# Side-chain swaps in a minibinder against methyltransferase H

The starting design is a 63-residue minibinder with three helices. It rests mainly its first and third helices against helices and loops of the target, ribosomal RNA large subunit methyltransferase H from Thiotrichales.

Starting binder: SLEELLERFFNYVSGAASYARDDPEARELLRQAFIAFKAGDEERFNEYMGRFFKVAFRILARQ

Target: MKIKIITLGEKPPKWVSDGYDEYKKRLSKSIPLELIELPIAKRTKTGNPKLWMEQEAKTILGKLNDSDHLVILDVNSKIISTEELADKMQNWKFNNPNVVILIGGPDGIDQSIKDIAKEKISISKMTFPHPLVRIIIAEQLYRAYTILEGHPYHK

Structure prediction before any mutation:
């Protein structure tokens, strides 16, 4: 099983890359993570968020294959526990070798992407600075993996 | 409050950050990062977060 993480925002600060890479490294033997950074539409005070999200959606769609099992992170969706994420990972392992997790832009995810998503989940009601989200999801994937393996990291 | 935000952060980013919860240097760095974030000071936010994660991952590596 391989997990692709698609996120908006290229060339993050080094602490973001280092934090993400730590968890990618810890997973690398079992669940290879691939991070795909896509350009974010430039936000302006007079701009239109709907157009920004549509531009971002076109780029996202260009990176998806028809066979991909698309999971989107949406703060308005059902919050799942780490144990529930572990159950999902086990199901993905048996049913879908190509899972794609999408972290949307600051304004959210265009409806065209939501319409093709297989799952919509939330990890937290708390709004985080956008660059932090990729670290959080990588850590949650690692924590869920340790549950499946019975490692003491979880708790 | 700022302290409530710190505790919520540690509750939601539990890996390396959780091992750093009781480390005074890590807590002060995270506190300063959040002060900078609230002030809109992106440069200082990134500096303090970088230093926080260096401390946190060093602690995690000792586990």

On the binder's third helix, Phe45, Met49 and Phe53 gather around target Trp15, while Phe57 and Leu60 lie along the target helix running from Gly19 to Arg26. The first helix meets the target loop around Met126 and hydrogen-bonds to target Glu139 and Arg143.

All structures and binding effects here are computed, not measured, and may be mistaken. Each trial makes swaps in the parent sequence, meaning the best binder so far.

1. Judge Val13→Leu: does predicted binding drop? No, it holds steady. Valine on the first helix rests against target Ile136, whereas the longer leucine only grazes target Leu132. The added carbon brings no evident benefit, and valine stays.

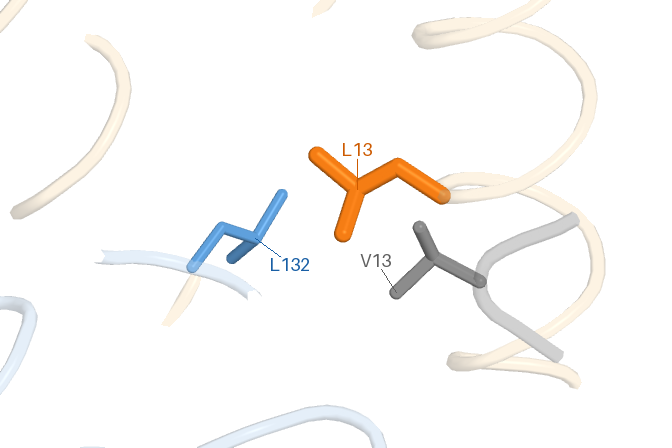
Val13→Leu near target Leu132, with the old binder overlaid on the new pose; the old side chain is gray, the new one orange and target residues blue. Dashes in these pictures mark polar contacts in a single prediction; some don't hold up in repeat predictions, and the text doesn't count them.

2. Does Asn46→Asp impair predicted binding? No, binding is left intact. Both side chains sit against target Pro13 and hydrogen-bond to target Trp15, so this third-helix site seems to tolerate a negative charge of similar shape. The swap is not kept.

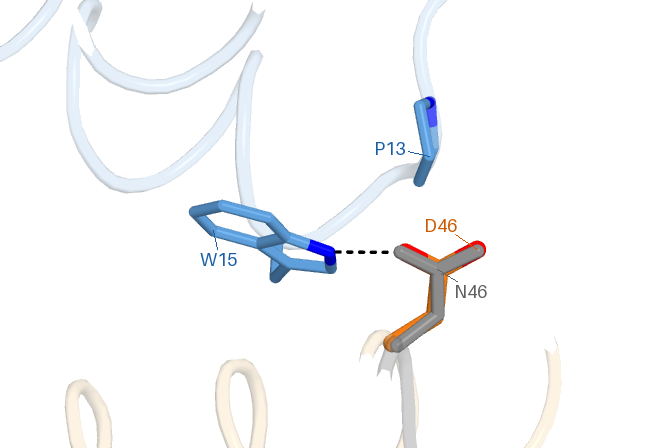
Asn46→Asp beside target Pro13 and Trp15.

3. Do Met49→Arg, Gly50→Asn and Phe53→His together enhance predicted affinity over the parent sequence? No, it is diminished. All three original residues border target Trp15, and Phe53 also reaches target Leu132 and Ile135. The variant cannot be placed reliably, so its contacts are unknown. Polar groups probably suit this greasy patch poorly, though no single swap can be blamed.

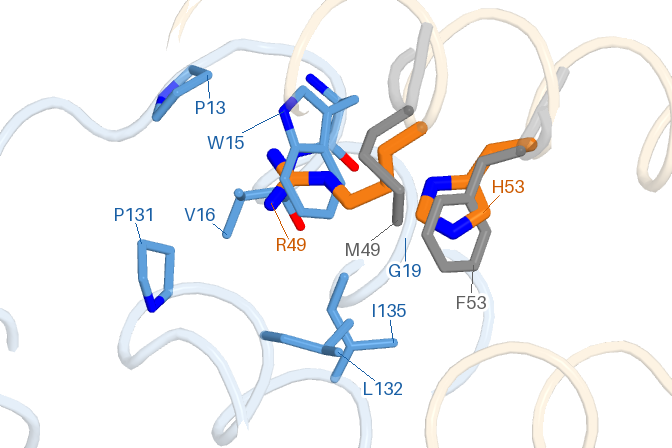
Phe53→His and Met49→Arg, overlaid on the earlier pose, near target Trp15, Leu132 and Ile135.

4. How does Leu5→Phe alter the modelled interaction? It leaves the strength about the same. Leucine, early in the first helix, touches target Met126, while phenylalanine finds no lasting partner. That contact appears dispensable, and the parent sequence is unchanged.

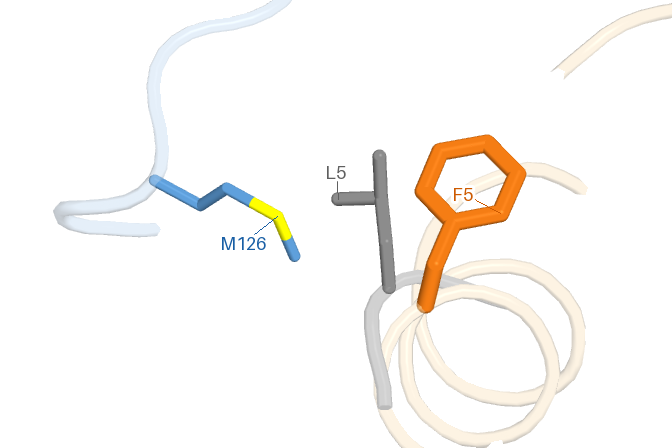
Leu5→Phe near target Met126.

5. Judge Ala16→Val: does predicted binding drop? No, it climbs. At the end of the first helix, alanine's backbone hydrogen bond to target Tyr23 gives way to a glancing contact. Binder Tyr19 now hydrogen-bonds to that tyrosine and Leu60 reaches target Tyr153, while some first-helix packing disappears. The benefit may come from the binder settling differently around the branched side chain. Val16 is carried forward.

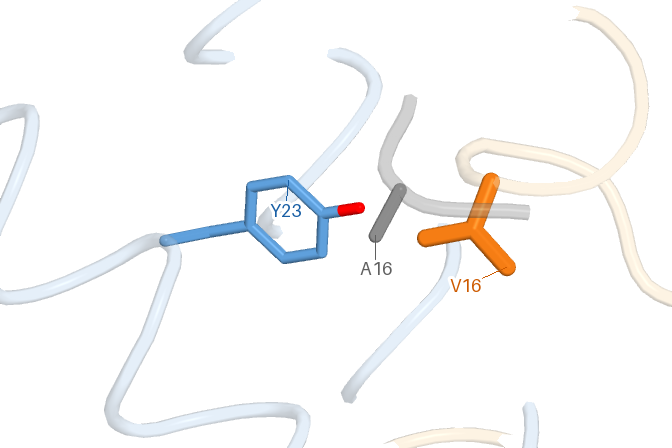
Ala16→Val beside target Tyr23.

6. Does Leu60→Trp impair predicted binding? Yes, binding is impaired. Leucine, late in the third helix, lies against target Arg26 and Tyr153. Tryptophan keeps the arginine but trades the tyrosine for target Glu22 and Tyr23. The contacts do not clearly explain the cost, and leucine stays.

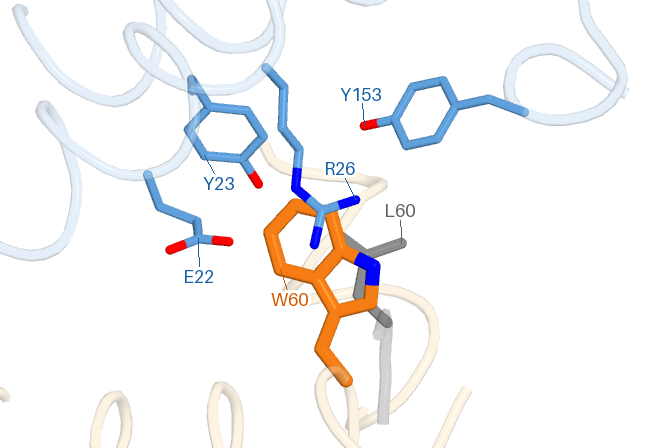
Leu60→Trp among target Glu22, Tyr23, Arg26 and Tyr153.

7. Do Phe37→Tyr and Leu60→Trp enhance computed affinity over the parent sequence? No, it is diminished. Tyr37, on the second helix, meets target Pro129 more fully than phenylalanine does, and Trp60 adds target Tyr23 and Tyr142 to leucine's partners. However, binder Tyr19 loses its hydrogen bond to target Tyr23, which may outweigh the extra packing. The pair is set aside.

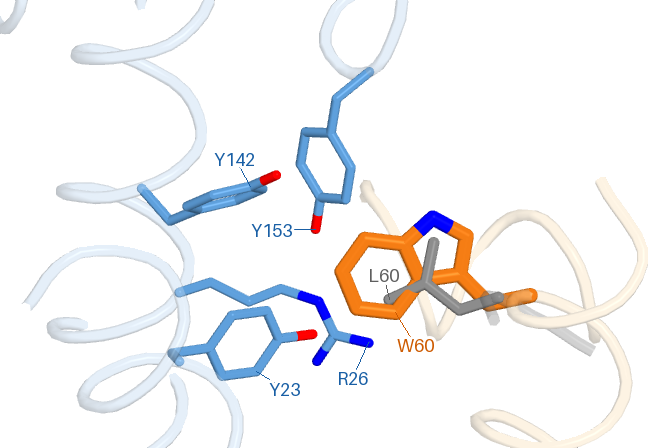
Leu60→Trp among target Tyr23, Arg26, Tyr142 and Tyr153.

8. How do Phe9→Tyr, Ala17→Phe and Phe37→Tyr alter the modelled interaction? It is greatly enhanced. Ala17, in the loop after the first helix, has no stable partner, but phenylalanine there spans target Tyr23, Ile135 and Glu139. Position 9 shifts from target Phe128 to Met126 and hydrogen-bonds to the backbone of target Thr127. Tyr37 settles on target Pro129, and binder Tyr12 gains a bond to the backbone of target Ile123. Burying a ring against unused surface is a plausible source of the gain, but the trial does not separate the swaps. All three are kept.

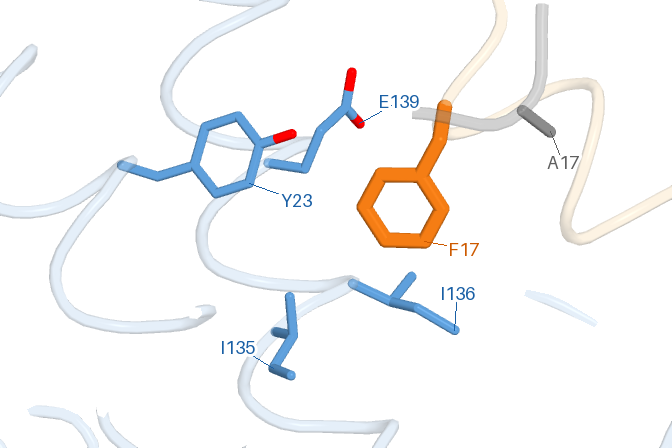
Ala17→Phe among target Tyr23, Ile135, Ile136 and Glu139.

9. Judge Tyr19→Arg with Phe34→Tyr: does predicted binding drop? Yes, sharply. Tyr19 in the loop hydrogen-bonds to target Tyr23 and leans on target Tyr153, whereas arginine merely brushes the latter. On the second helix, position 34 loses its hold on target Pro129. Two hydrogen bonds from the first helix to the target backbone also vanish. Either swap could be responsible, and neither is kept.

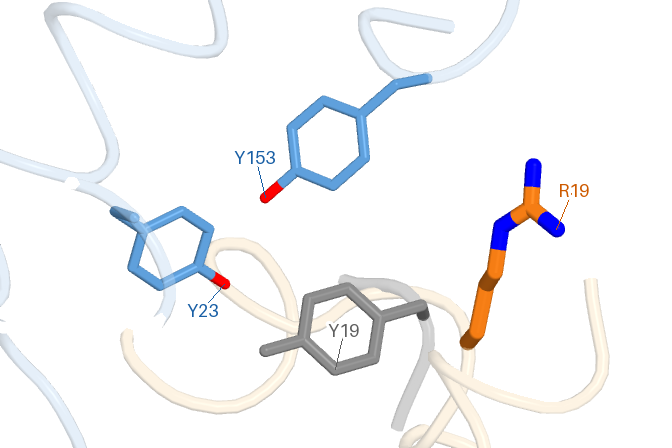
Tyr19→Arg near target Tyr23 and Tyr153.

10. Does Phe57→Tyr impair predicted binding? Yes, severely. Phenylalanine lies over target Gly19, Glu22 and Tyr23. Tyrosine gains a hydrogen bond to the glycine's backbone but leaves target Tyr23, and binder Val16 and Phe34 lose packing too. Accommodating the hydroxyl may disturb a close fit, so Phe57 stays.

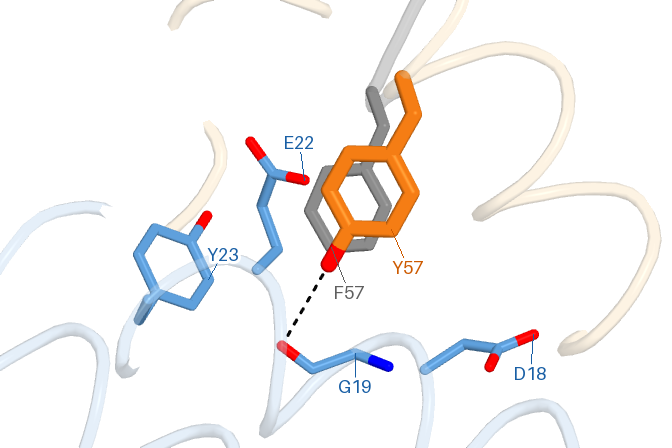
Phe57→Tyr beside target Asp18, Gly19, Glu22 and Tyr23.

11. Do Phe45→Ser and Phe53→Arg enhance predicted affinity over the parent sequence? No, it is greatly diminished. Between them, the two rings cover target Trp15, Pro129, Leu132 and Ile135. Without them, no dependable binding arrangement emerges. Serine is small and arginine is costly to bury, so the pair probably dismantles a hydrophobic anchor. Both phenylalanines stay.

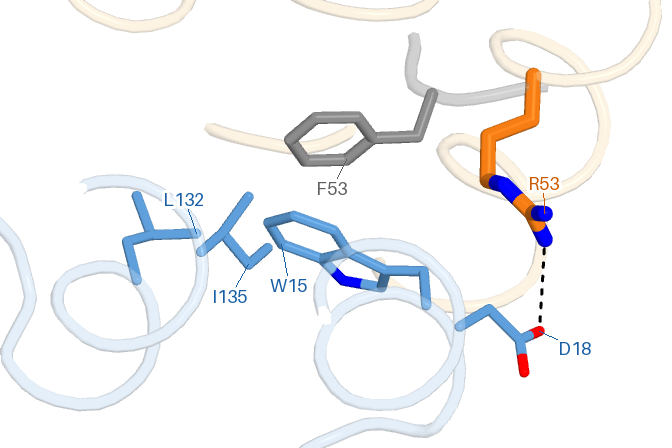
Phe53→Arg near target Trp15, Asp18, Leu132 and Ile135.

12. How does Ser18→Asp alter the modelled interaction? It is enhanced. This loop serine hydrogen-bonds to target Arg143, and aspartate turns that link into a salt bridge. With no other contact changing, charge pairing is the likely reason. Asp18 joins the parent sequence.

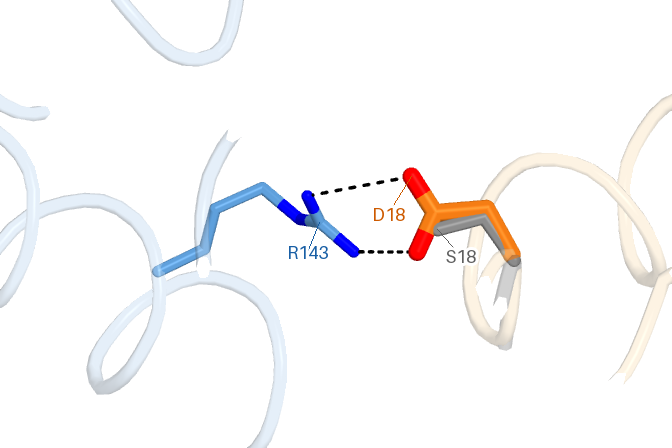
Ser18→Asp beside target Arg143.

13. Judge Tyr9→Leu with Tyr12→Phe: does predicted binding drop? No, it climbs. Leu9 keeps target Phe128 and releases target Met126. Phe12 gives up the hydrogen bond to the backbone of target Ile123 but still covers target Ser124, Met126 and Phe128, and binder Phe34 gains target Leu132. Nonpolar packing may matter more along this target loop than hydroxyls, which must shed water to bind. Both swaps are carried forward.

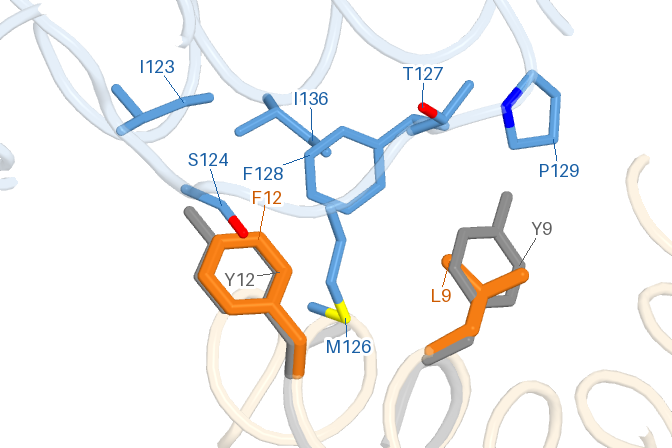
Tyr12→Phe and Tyr9→Leu near target Ile123, Ser124, Met126, Thr127 and Phe128.

14. Does Leu60→Trp impair predicted binding in this newer parent sequence? Yes, severely. The larger ring keeps target Arg26 and exchanges target Tyr153 for Tyr23 and Tyr142. Contacts also shuffle along the first helix, where Val16 loses target Ile136, suggesting that the bulk shifts how the binder sits. Leucine stays.

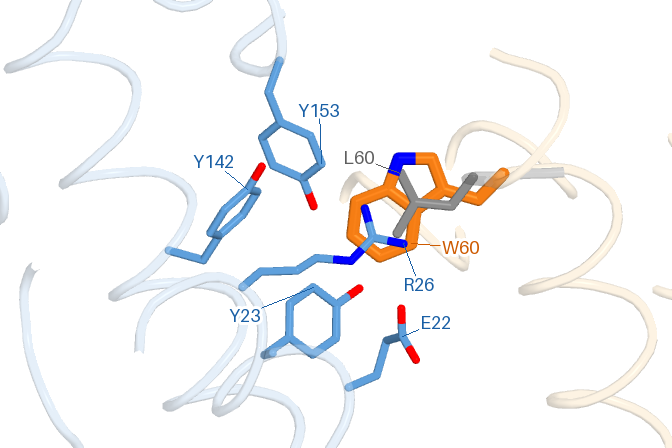
Leu60→Trp with target Glu22, Tyr23, Arg26, Tyr142 and Tyr153.

15. Do Leu9→Tyr, Val13→Leu and Asn46→Asp enhance computed affinity over the parent sequence? No, it is diminished. Tyr9 regains its bond to the backbone of target Thr127, position 13 moves from target Phe128 to Leu132 and Ile136, and Asp46 preserves asparagine's contacts. Binder Phe34 and Val16 lose the very partners Leu13 acquires, hinting at competition for space. None of the swaps is kept.

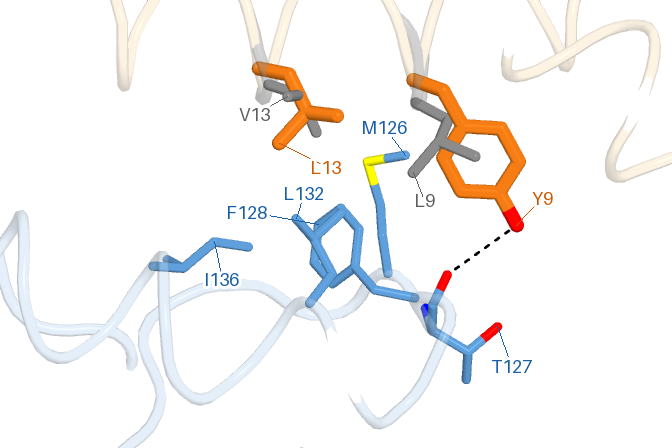
Leu9→Tyr and Val13→Leu near target Met126, Thr127, Phe128, Leu132 and Ile136.

16. How does Val13→Leu alone now alter the modelled interaction? It is greatly diminished. Leucine again leaves target Phe128 for Leu132 and Ile136, and binder Phe34 again loses target Leu132. The same swap is neutral in the starting design, so the remodelled interface may leave less room for a longer side chain. Valine stays.

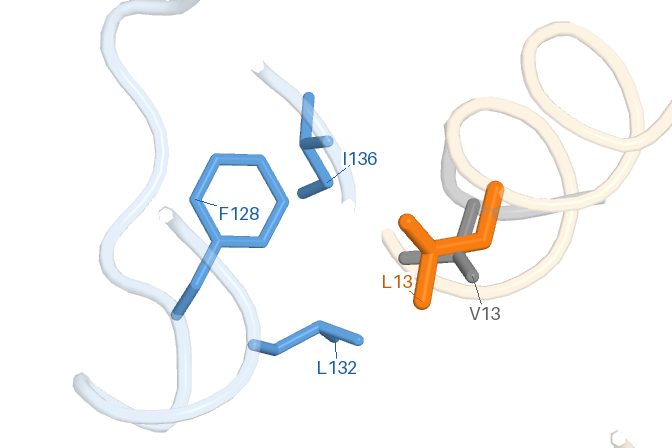
Val13→Leu among target Phe128, Leu132 and Ile136.

17. Judge Tyr19→Met: does predicted binding drop? Yes, steeply. Methionine holds on to neither target Tyr23 nor Tyr153, and the first helix rearranges its contacts. Like arginine, it lacks the aromatic ring and hydroxyl that seem to let tyrosine serve both partners at once. Tyr19 is retained.

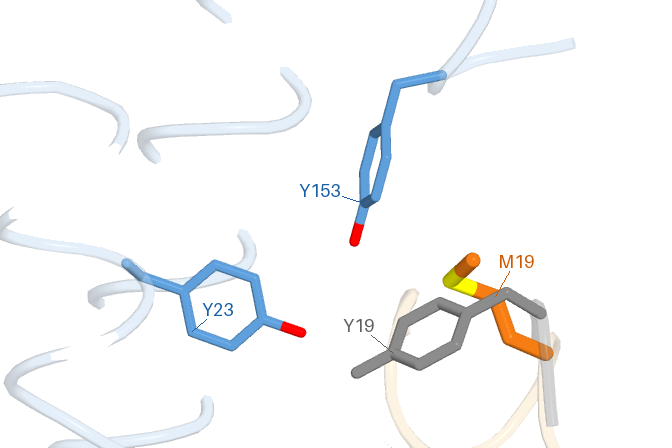
Tyr19→Met near target Tyr23 and Tyr153.

18. Do Asn46→Asp and Leu60→Trp together impair predicted binding? No, it is left about intact. Asp46 keeps target Pro13 and Trp15, while Trp60 retains target Arg26 and Tyr153 and adds target Glu22, Tyr23 and Tyr142. The contacts do not explain why tryptophan is tolerated here, since it also retains both partners in trial 7. The parent sequence stands.

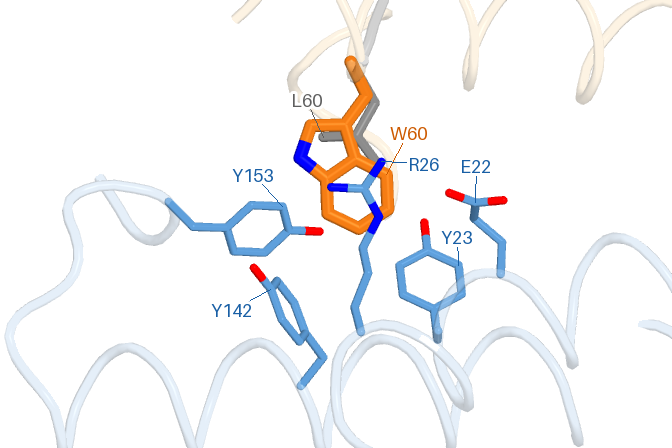
Leu60→Trp beside target Glu22, Tyr23, Arg26, Tyr142 and Tyr153.

The best design is the one from trial 13, carrying Phe9→Leu, Tyr12→Phe, Ala16→Val, Ala17→Phe, Ser18→Asp and Phe37→Tyr. It is predicted to bind far better than the start, and its interface is modelled with confidence.

Final binder: SLEELLERLFNFVSGVFDYARDDPEARELLRQAFIAYKAGDEERFNEYMGRFFKVAFRILARQ

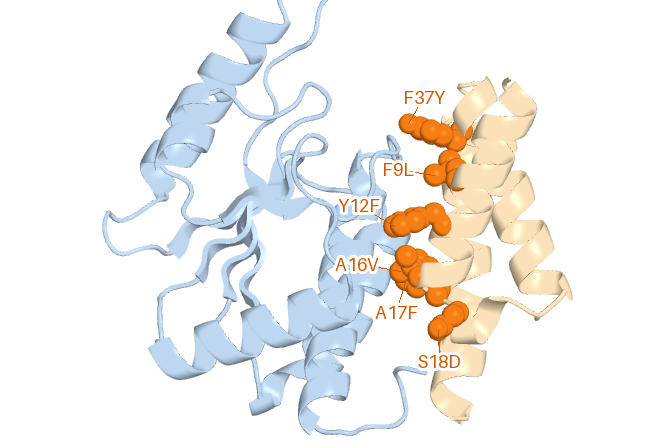
The final complex, with the target pale blue, the binder pale orange and side chains that differ from the start as orange spheres.

Against this target, the predictions favor a hydrophobic third-helix face, with binder Phe45, Met49 and Phe53 around target Trp15 and Phe57 over target Gly19. They also favor a closely matched run of binder residues 16 to 19: valine against target Ile136, phenylalanine against target Tyr23 and Ile135, aspartate paired with target Arg143, and tyrosine linking target Tyr23 and Tyr153. Nonpolar side chains at binder positions 9, 12 and 13 suit target Phe128, and rings at 34 and 37 cover target Pro129. Position 46 appears to accept asparagine or aspartate.

The predictions disfavor polar replacements in the cluster around target Trp15, a hydroxyl on binder Phe57 and the loss of binder Tyr19. Leucine at 13 and tryptophan at 60 are neutral at best and often costly, even when the larger side chain touches more of the target.